The target was the Activator of Hsp90 ATPase homologue 1/2-like C-terminal domain-containing protein from Microbacteriaceae.

Target sequence: MSDHARIKGHTVTRTVHIEGSRAHVWRALTDPEVMVKWFGDGVEFAALEPGATGSIHWDDYGSFPIEITEVVPDGSFGFRWSGIPAEQLDEYSTHVRFTLADAGSGTDVTVIESGFDTLPGGTRYRRERLEQNREGWDVELDELALLFEGVTG

Starting minibinder sequence: MMTKEERLKQLIKNYFEAKENKKKATKQFEKAGGKLVFMGSILWYTYIVLNEFLIEDNKRKIKETIEEILS

The predicted pose of the binder on its target:
Amino acid sequence: MSDHARIKGHTVTRTVHIEGSRAHVWRALTDPEVMVKWFGDGVEFAALEPGATGSIHWDDYGSFPIEITEVVPDGSFGFRWSGIPAEQLDEYSTHVRFTLADAGSGTDVTVIESGFDTLPGGTRYRRERLEQNREGWDVELDELALLFEGVTG
Amino acid sequence: MMTKEERLKQLIKNYFEAKENKKKATKQFEKAGGKLVFMGSILWYTYIVLNEFLIEDNKRKIKETIEEILS
Repeated sequence: MSDHARIKGHTVTRTVHIEGSRAHVWRALTDPEVMVKWFGDGVEFAALEPGATGSIHWDDYGSFPIEITEVVPDGSFGFRWSGIPAEQLDEYSTHVRFTLADAGSGTDVTVIESGFDTLPGGTRYRRERLEQNREGWDVELDELALLFEGVTG
Repeated sequence: MMTKEERLKQLIKNYFEAKENKKKATKQFEKAGGKLVFMGSILWYTYIVLNEFLIEDNKRKIKETIEEILS
């Protein structure tokens, strides 16, 4: 299995194995109270449905707006978010999609982030955004996996 | 449709905004010790890169627009 996030063309992708049921992993990806245990210091969105807006906050760095694009219970979760400090989505936004698949007694979670090829700001900026988010998904999905290590085994 | 003068005014505004954004992002990046950590220092670094581009891009467009006005 892949143990690290990878850049593929203009996308970042990673698959991580989580030692938890699809339902528990789904909750960890979509419930703001659980999300803050692996992804940010504060998470808010108006509702768990396409079109709902919200934000993800890190105490030392600020808030980043999101808009949910896809909700398939226990299956997939997608959103757009800005790559700069902002109050609303903007042209520096990319799209994140999580998909869940049963894998033995656990769940495989795949993230795909796309849209880096549409960003204004030039080739260097696009490259740095890809690498930034490749490193980010390595860190954050490792944290997600660790959240489940003491619960299921 | 924007006149050349209105476009020049907007480009100048954009140029100074990019300079201010770069200044703020640089300060934040330095406060984090300049370390590449996913949360903030990496985000501030890429924001610096963006605003360096925007400074130069708007400066070029300002020059081009002035030349068009004077021609």

All structures and changes in binding described here were computed, and none was confirmed by measurement.

## Step 1: Ala32 and Phe38

Carrying valine in place of Ala32 and tryptophan in place of Phe38, the binder was about unchanged in predicted binding, so the starting sequence remained the working design. Valine, in the first helix, only grazed the target's Tyr61. The loop residue Phe38 had rested against the target's Gly136 and Glu140, whereas tryptophan found no steady partner, hinting that those contacts were dispensable.

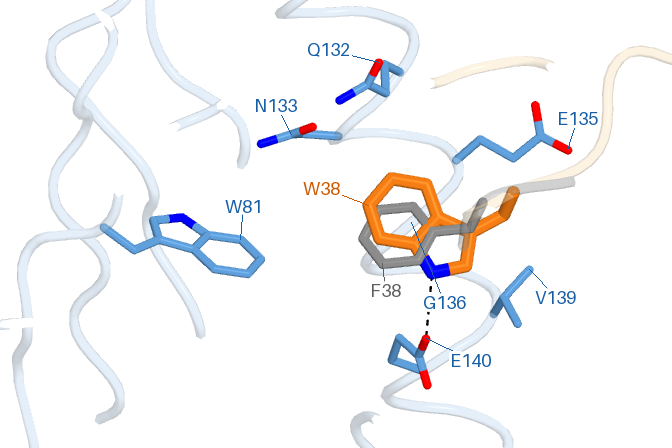
Tryptophan (orange) in place of Phe38 (gray), with target residues including Gly136, Val139 and Glu140 in blue. Throughout, dashed lines are the polar contacts of just the one model drawn; some don't hold up in repeat predictions, and the text doesn't count them.

## Step 2: Tyr45 and Tyr47

With leucine in place of Tyr45 and lysine in place of Tyr47, predicted binding fell sharply. In the binder's second helix, Tyr45 had hydrogen-bonded to the target's Arg124 and leaned on Glu128, while Tyr47 covered Ile84. Leucine cannot make that bond and lysine brings charge to a nonpolar patch, so either could have hurt, but the variant could not be placed reliably.

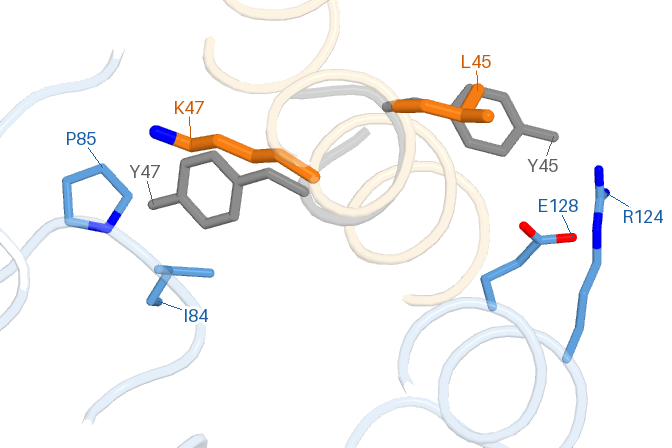
Leucine in place of Tyr45 and lysine in place of Tyr47, with target Ile84, Pro85, Arg124 and Glu128.

## Step 3: Gln28 and Glu52

Arginine in place of Gln28 with tyrosine in place of Glu52 amounted to a large predicted downgrade, leaving the binder's position uncertain. Gln28 had only brushed the target's Asp60, but Glu52 had formed a salt bridge with the target's Arg124. Losing that charge pair was a plausible cause, although the replacements were not tested separately.

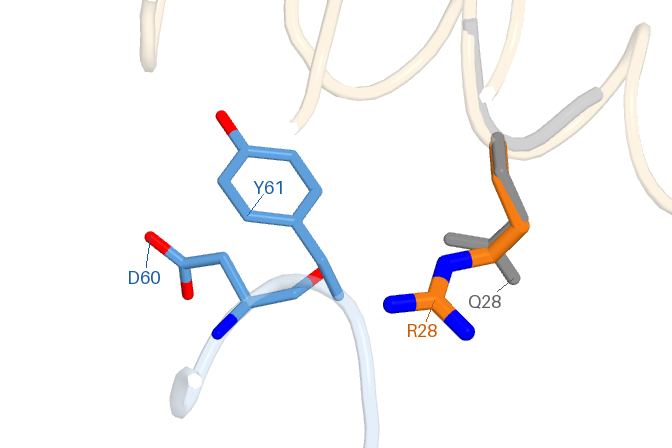
Arginine in place of Gln28, laid onto the earlier design's pose, with target Asp60 and Tyr61.

## Step 4: Tyr47 and Leu50

Tryptophan in place of Tyr47, together with tyrosine in place of Leu50, was predicted to be strongly destabilizing for binding. The original residues, a helical turn apart, had met the target's Ile84 and its Tyr92 and Tyr125, respectively. Both replacements added bulk and may have crowded this surface, though no dependable arrangement emerged to show it.

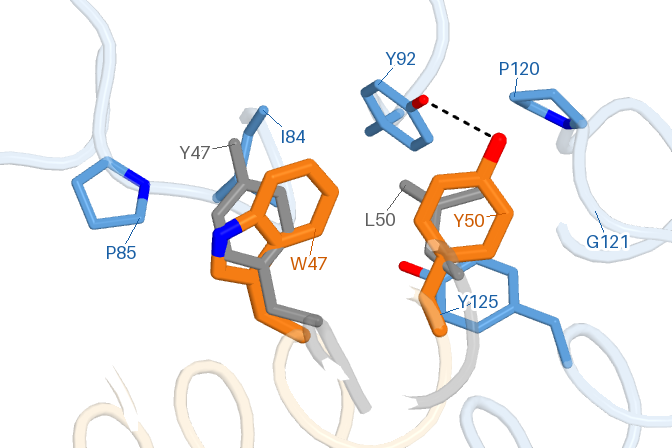
Tryptophan in place of Tyr47 and tyrosine in place of Leu50, with target Ile84, Pro85, Tyr92 and Tyr125.

## Step 5: Phe53

The binder bearing tryptophan in place of Phe53 was predicted to perform much like the working design, and the replacement was not kept. Both rings lay against the target's loop at Gly121 and Gly122, although the binder's Val49 lost touch with the target's Glu128. Glycines offer little besides backbone, so a larger ring probably had nothing more to grip.

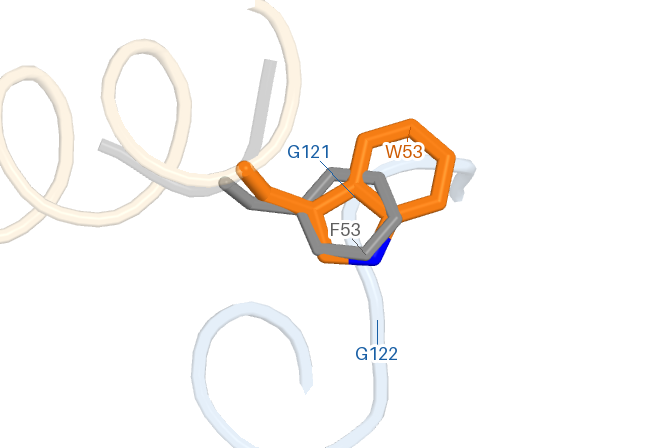
Tryptophan in place of Phe53, with target Gly121 and Gly122.

## Step 6: Phe53

With lysine in place of Phe53, the binder was impaired in predicted binding and had no well-defined placement. The ring covering the target's Gly121 and Gly122 was gone, and the new positive charge may have been unwelcome so near the target's Arg124.

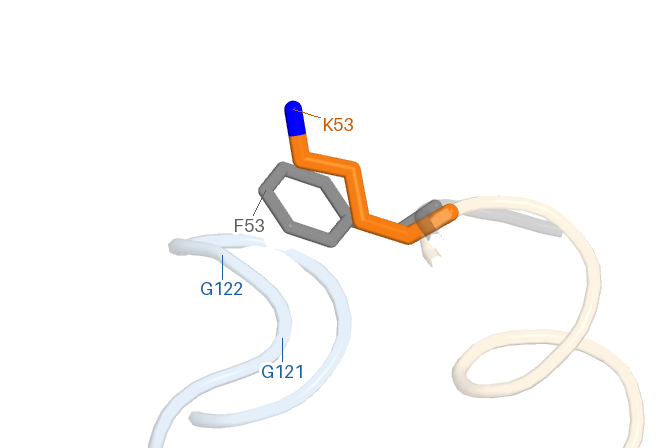
Lysine in place of Phe53, with target Gly121 and Gly122.

## Step 7: Leu43 and Leu50

When isoleucine went in place of Leu43 and alanine in place of Leu50, predicted binding dropped steeply and the pose became unreliable. Leu43 had contacted the target's Phe64 and Gln132, and Leu50 its Tyr92 and Tyr125. Alanine probably fell short of the tyrosines, but isoleucine's different branching could also have contributed.

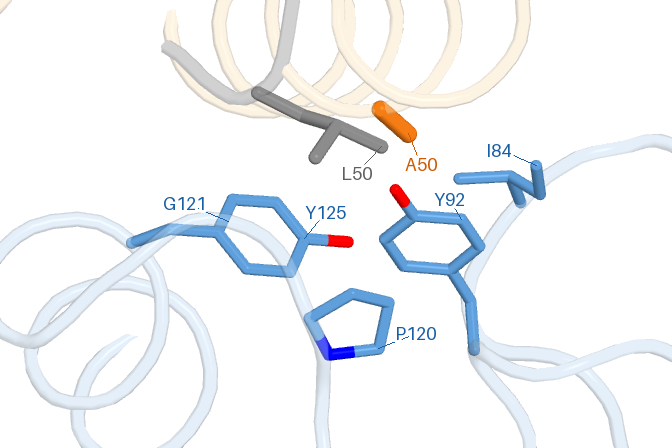
Alanine in place of Leu50, with target Ile84, Tyr92 and Tyr125.

## Step 8: Val49

Leucine in place of Val49 was a predicted downgrade. Valine had nestled against the target's Arg124, Tyr125 and Glu128, and leucine no longer touched Tyr125. The binder's Thr46 picked up that tyrosine and its Ser41 gained a backbone hydrogen bond to the target's Tyr61, but the salt bridge from Glu52 to the target's Arg124 disappeared. The longer side chain seemed to have shifted the helix unfavorably.

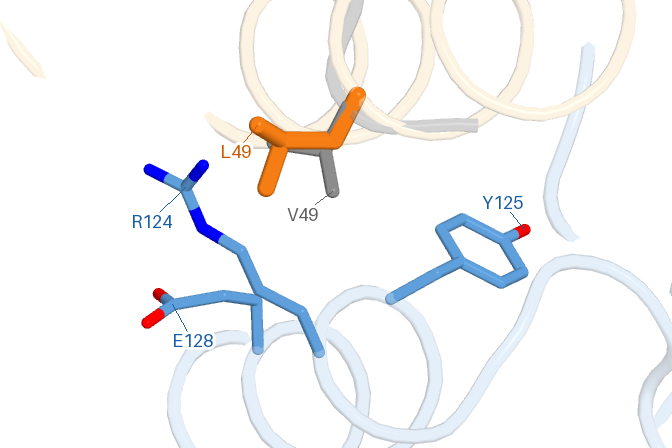
Leucine in place of Val49, with target Arg124, Tyr125 and Glu128.

## Step 9: Leu50

For methionine in place of Leu50, the predicted verdict was severe destabilization of binding, with no trustworthy model of the complex. Methionine is nonpolar and similar in size, but unbranched and more flexible. The fit against the target's Tyr92 and Tyr125 therefore appeared to depend on leucine's shape as well as its hydrophobicity.

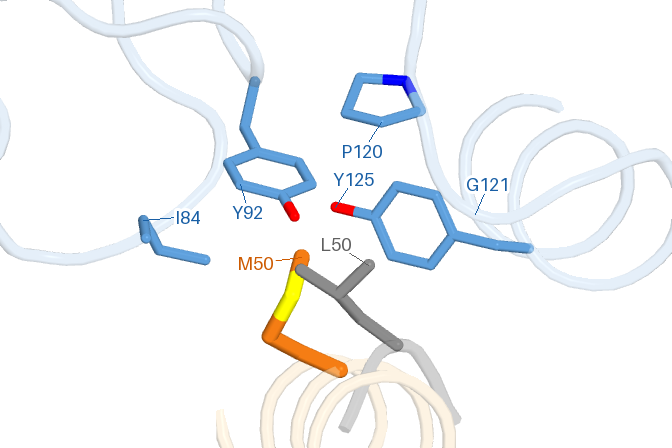
Methionine in place of Leu50, with target Ile84, Tyr92 and Tyr125.

## Step 10: Leu50

The binder bearing proline in place of Leu50 fell far below the working design in predicted binding and could not be positioned with confidence. Proline lacks leucine's reach toward the target's Tyr92 and Tyr125, and it cannot donate a backbone hydrogen bond, so it may also have distorted the helix.

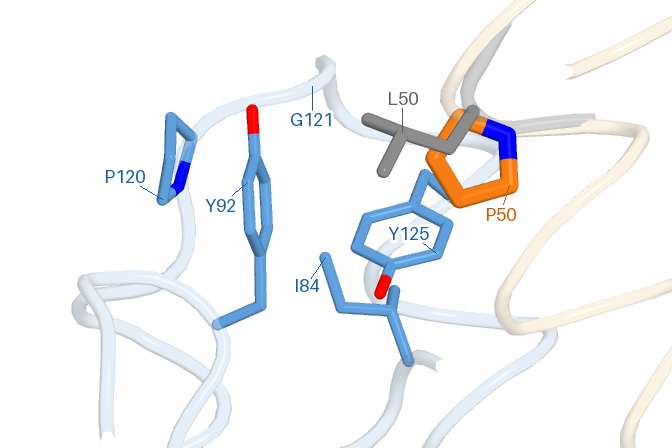
Proline in place of Leu50, laid onto the earlier design's pose, with target Tyr92 and Tyr125.

## Step 11: Leu50

Carrying isoleucine in place of Leu50, the binder was greatly impaired in predicted binding, and its placement was again uncertain. Isoleucine has the same atoms as leucine but branches nearer the backbone. That such a small change mattered suggested a close steric match between leucine and the target's Tyr92 and Tyr125.

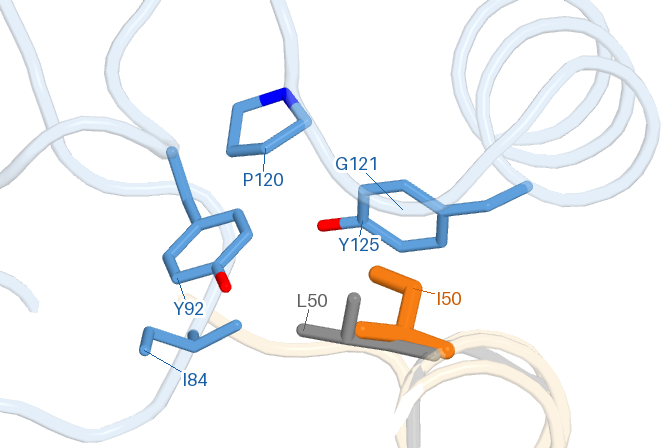
Isoleucine in place of Leu50, laid onto the earlier design's pose, with target Tyr92 and Tyr125.

## Step 12: Phe53

With aspartate in place of Phe53, predicted binding rose sharply, and this variant became the working design. Where the ring had lain over the target's Gly121 and Gly122, aspartate hydrogen-bonded to the backbone of its Tyr125. A carboxylate suits an exposed backbone amide, particularly beside a positive residue such as the target's Arg124, which could explain why it outdid both rings and lysine.

The binder's first helix also engaged. Gln28 hydrogen-bonded to the backbone of the target's Asp60, Ala32 settled against that residue, and Phe29 met the target's Tyr61. Meanwhile, the binder's Tyr45 let go of the target's Arg124 and Glu128, and Thr46 lost its hydrogen bond to the target's Gln132, so those interactions were apparently expendable.

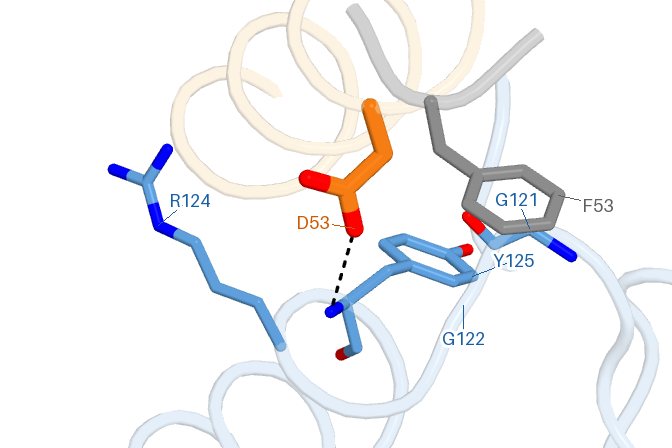
Aspartate in place of Phe53, with target Gly121, Gly122, Arg124 and Tyr125.

## Step 13: Trp44

Leucine in place of Trp44 was roughly neutral for predicted binding and was not carried forward. Tryptophan had spanned the target's Tyr61 and Pro85, while leucine reached only Tyr61, which the binder's Phe29 no longer touched. New contacts from Met39 to the target's Asn133 and from Leu43 to its Gly83 may have compensated.

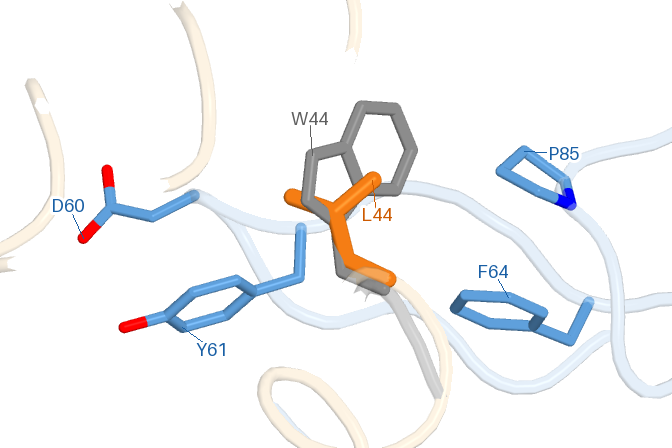
Leucine in place of Trp44, with target Asp60, Tyr61, Phe64 and Pro85.

## Step 14: Lys35 and Leu36

Glutamate in place of both Lys35 and Leu36 was predicted to destabilize binding severely, and no convincing pose remained. The old contacts did not explain this, since in the binder's loop Lys35 had no regular partner and Leu36 barely reached the target's Gln132. Added negative charge near the target's Glu135 and Glu140, or a disturbed loop, might have been responsible.

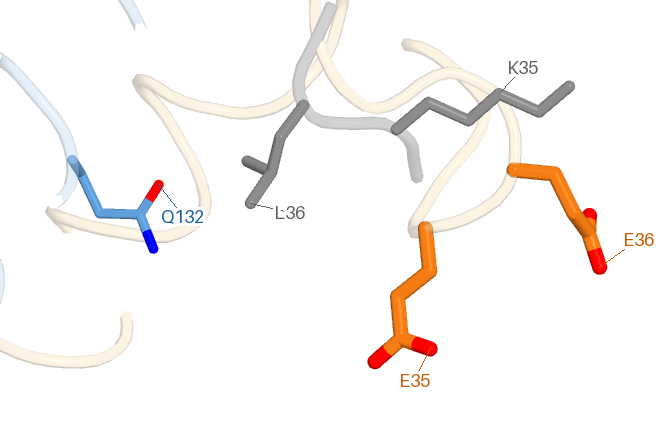
Glutamate in place of Lys35 and Leu36, laid onto the earlier design's pose, with target Gln132.

## Step 15: Gly40 and Leu50

The binder bearing alanine in place of Gly40 and tyrosine in place of Leu50 was predicted to underperform the working design by a wide margin, without a settled orientation. Gly40 had made glancing contact with the target's Trp58 and Tyr61. Given the earlier sensitivity of Leu50, disturbed packing against the target's Tyr92 and Tyr125 was the likelier cause, though alanine's share was unknown.

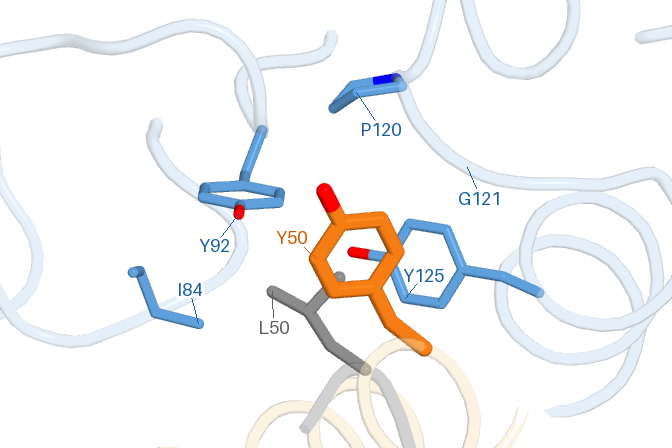
Tyrosine in place of Leu50, with target Ile84, Tyr92 and Tyr125.

## Step 16: Val37 and Phe38

Carrying isoleucine in place of Val37 and asparagine in place of Phe38, the binder was improved in predicted binding, and both replacements entered the working design. Isoleucine, like valine, only skimmed the target's Val139. Phe38 had by now been resting on the target's Trp58 and Tyr61, whereas asparagine lightly touched Trp58, Val139 and Glu140. The binder's Met39 gained contact with the target's Asn133. A smaller neighbor may have let the methionine seat better, but neither replacement could be credited alone.

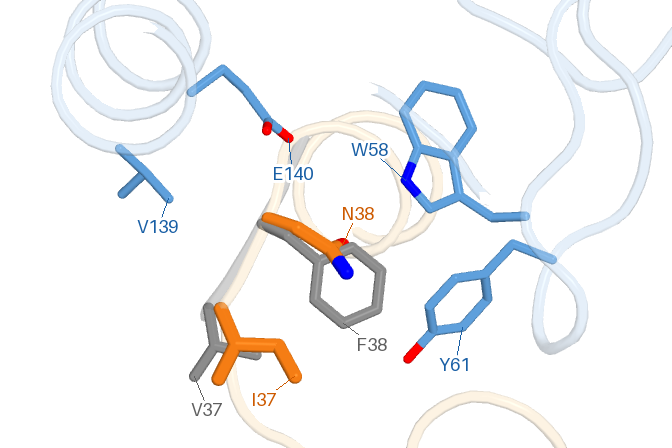
Isoleucine in place of Val37 and asparagine in place of Phe38, with target Trp58, Tyr61, Val139 and Glu140.

## Step 17: Leu43 and Val49

With arginine in place of Leu43 and serine in place of Val49, predicted binding went down heavily. Arginine kept leucine's contacts with the target's Phe64, Trp81 and Gly83 and hydrogen-bonded to the backbone of Ser82, but brought its charge close to the target's Arg129. Serine traded valine's packing against the target's Arg124, Tyr125 and Glu128 for a hydrogen bond to Glu128.

Elsewhere, the binder's Asn38, Trp44 and Tyr45 gained interactions, while Phe29, Met39 and Ile42 lost the target's Tyr61, Phe39 and Glu135, respectively. The new hydrogen bonds probably could not offset charge repulsion and lost packing.

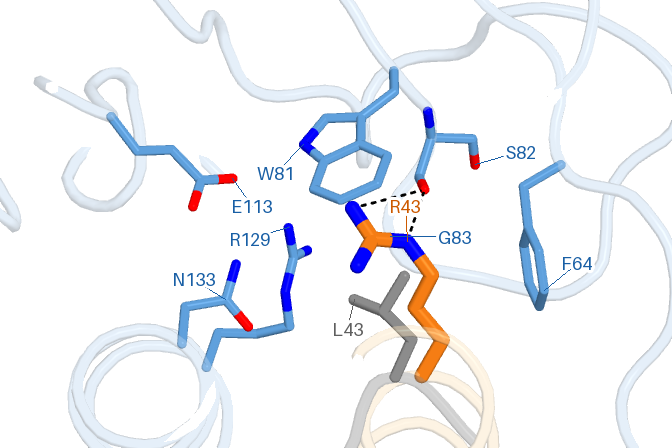
Arginine in place of Leu43, with target Phe64, Trp81, Ser82, Gly83 and Arg129.

## The final design and the target's preferences

The best design overall came from step 16, with isoleucine in place of Val37, asparagine in place of Phe38 and aspartate in place of Phe53. Its interface was confidently modelled, and it was predicted to bind far better than the starting design.

Final sequence: MMTKEERLKQLIKNYFEAKENKKKATKQFEKAGGKLINMGSILWYTYIVLNEDLIEDNKRKIKETIEEILS

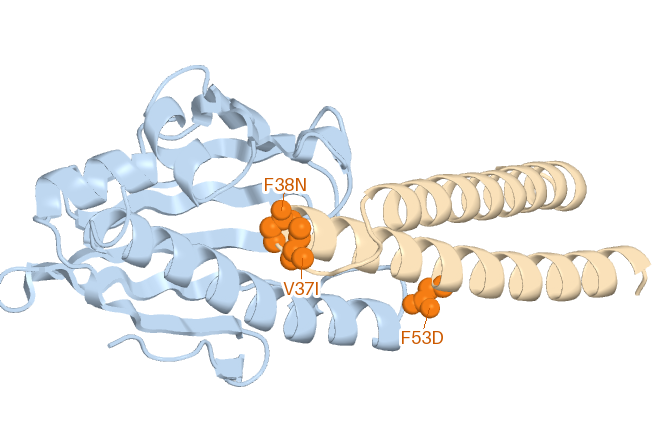
The final complex, with the target pale blue, the binder pale orange and the side chains that differ from the start as orange spheres.

The predictions favored a largely nonpolar face along the binder's second helix. Met39 lay among target residues including Phe39, Trp58, Trp81 and Trp137, Leu43 met Phe64 and Trp81, and Tyr47 covered Ile84 and Pro85. Leu50, against the target's Tyr92 and Tyr125, tolerated none of the replacements tried, and compact valine was preferred at position 49. Position 44 accepted either tryptophan or leucine against the target's Tyr61, which the first helix also engaged through Gln28, Phe29 and Ala32.

Toward the end of the second helix, the predictions favored acidic side chains. Glu52 and Asp53 both formed salt bridges with the target's Arg124 in the final model, and Asp53 also bonded to the backbone of Tyr125. Position 38 did not need an aromatic ring. The models argued against reshaping Leu50, lengthening Val49 or putting lysine at 53. Less certainly, because these changes came in pairs, they also disfavored positive charge at 43 or 47, losing the acid at 52, and glutamates at 35 and 36.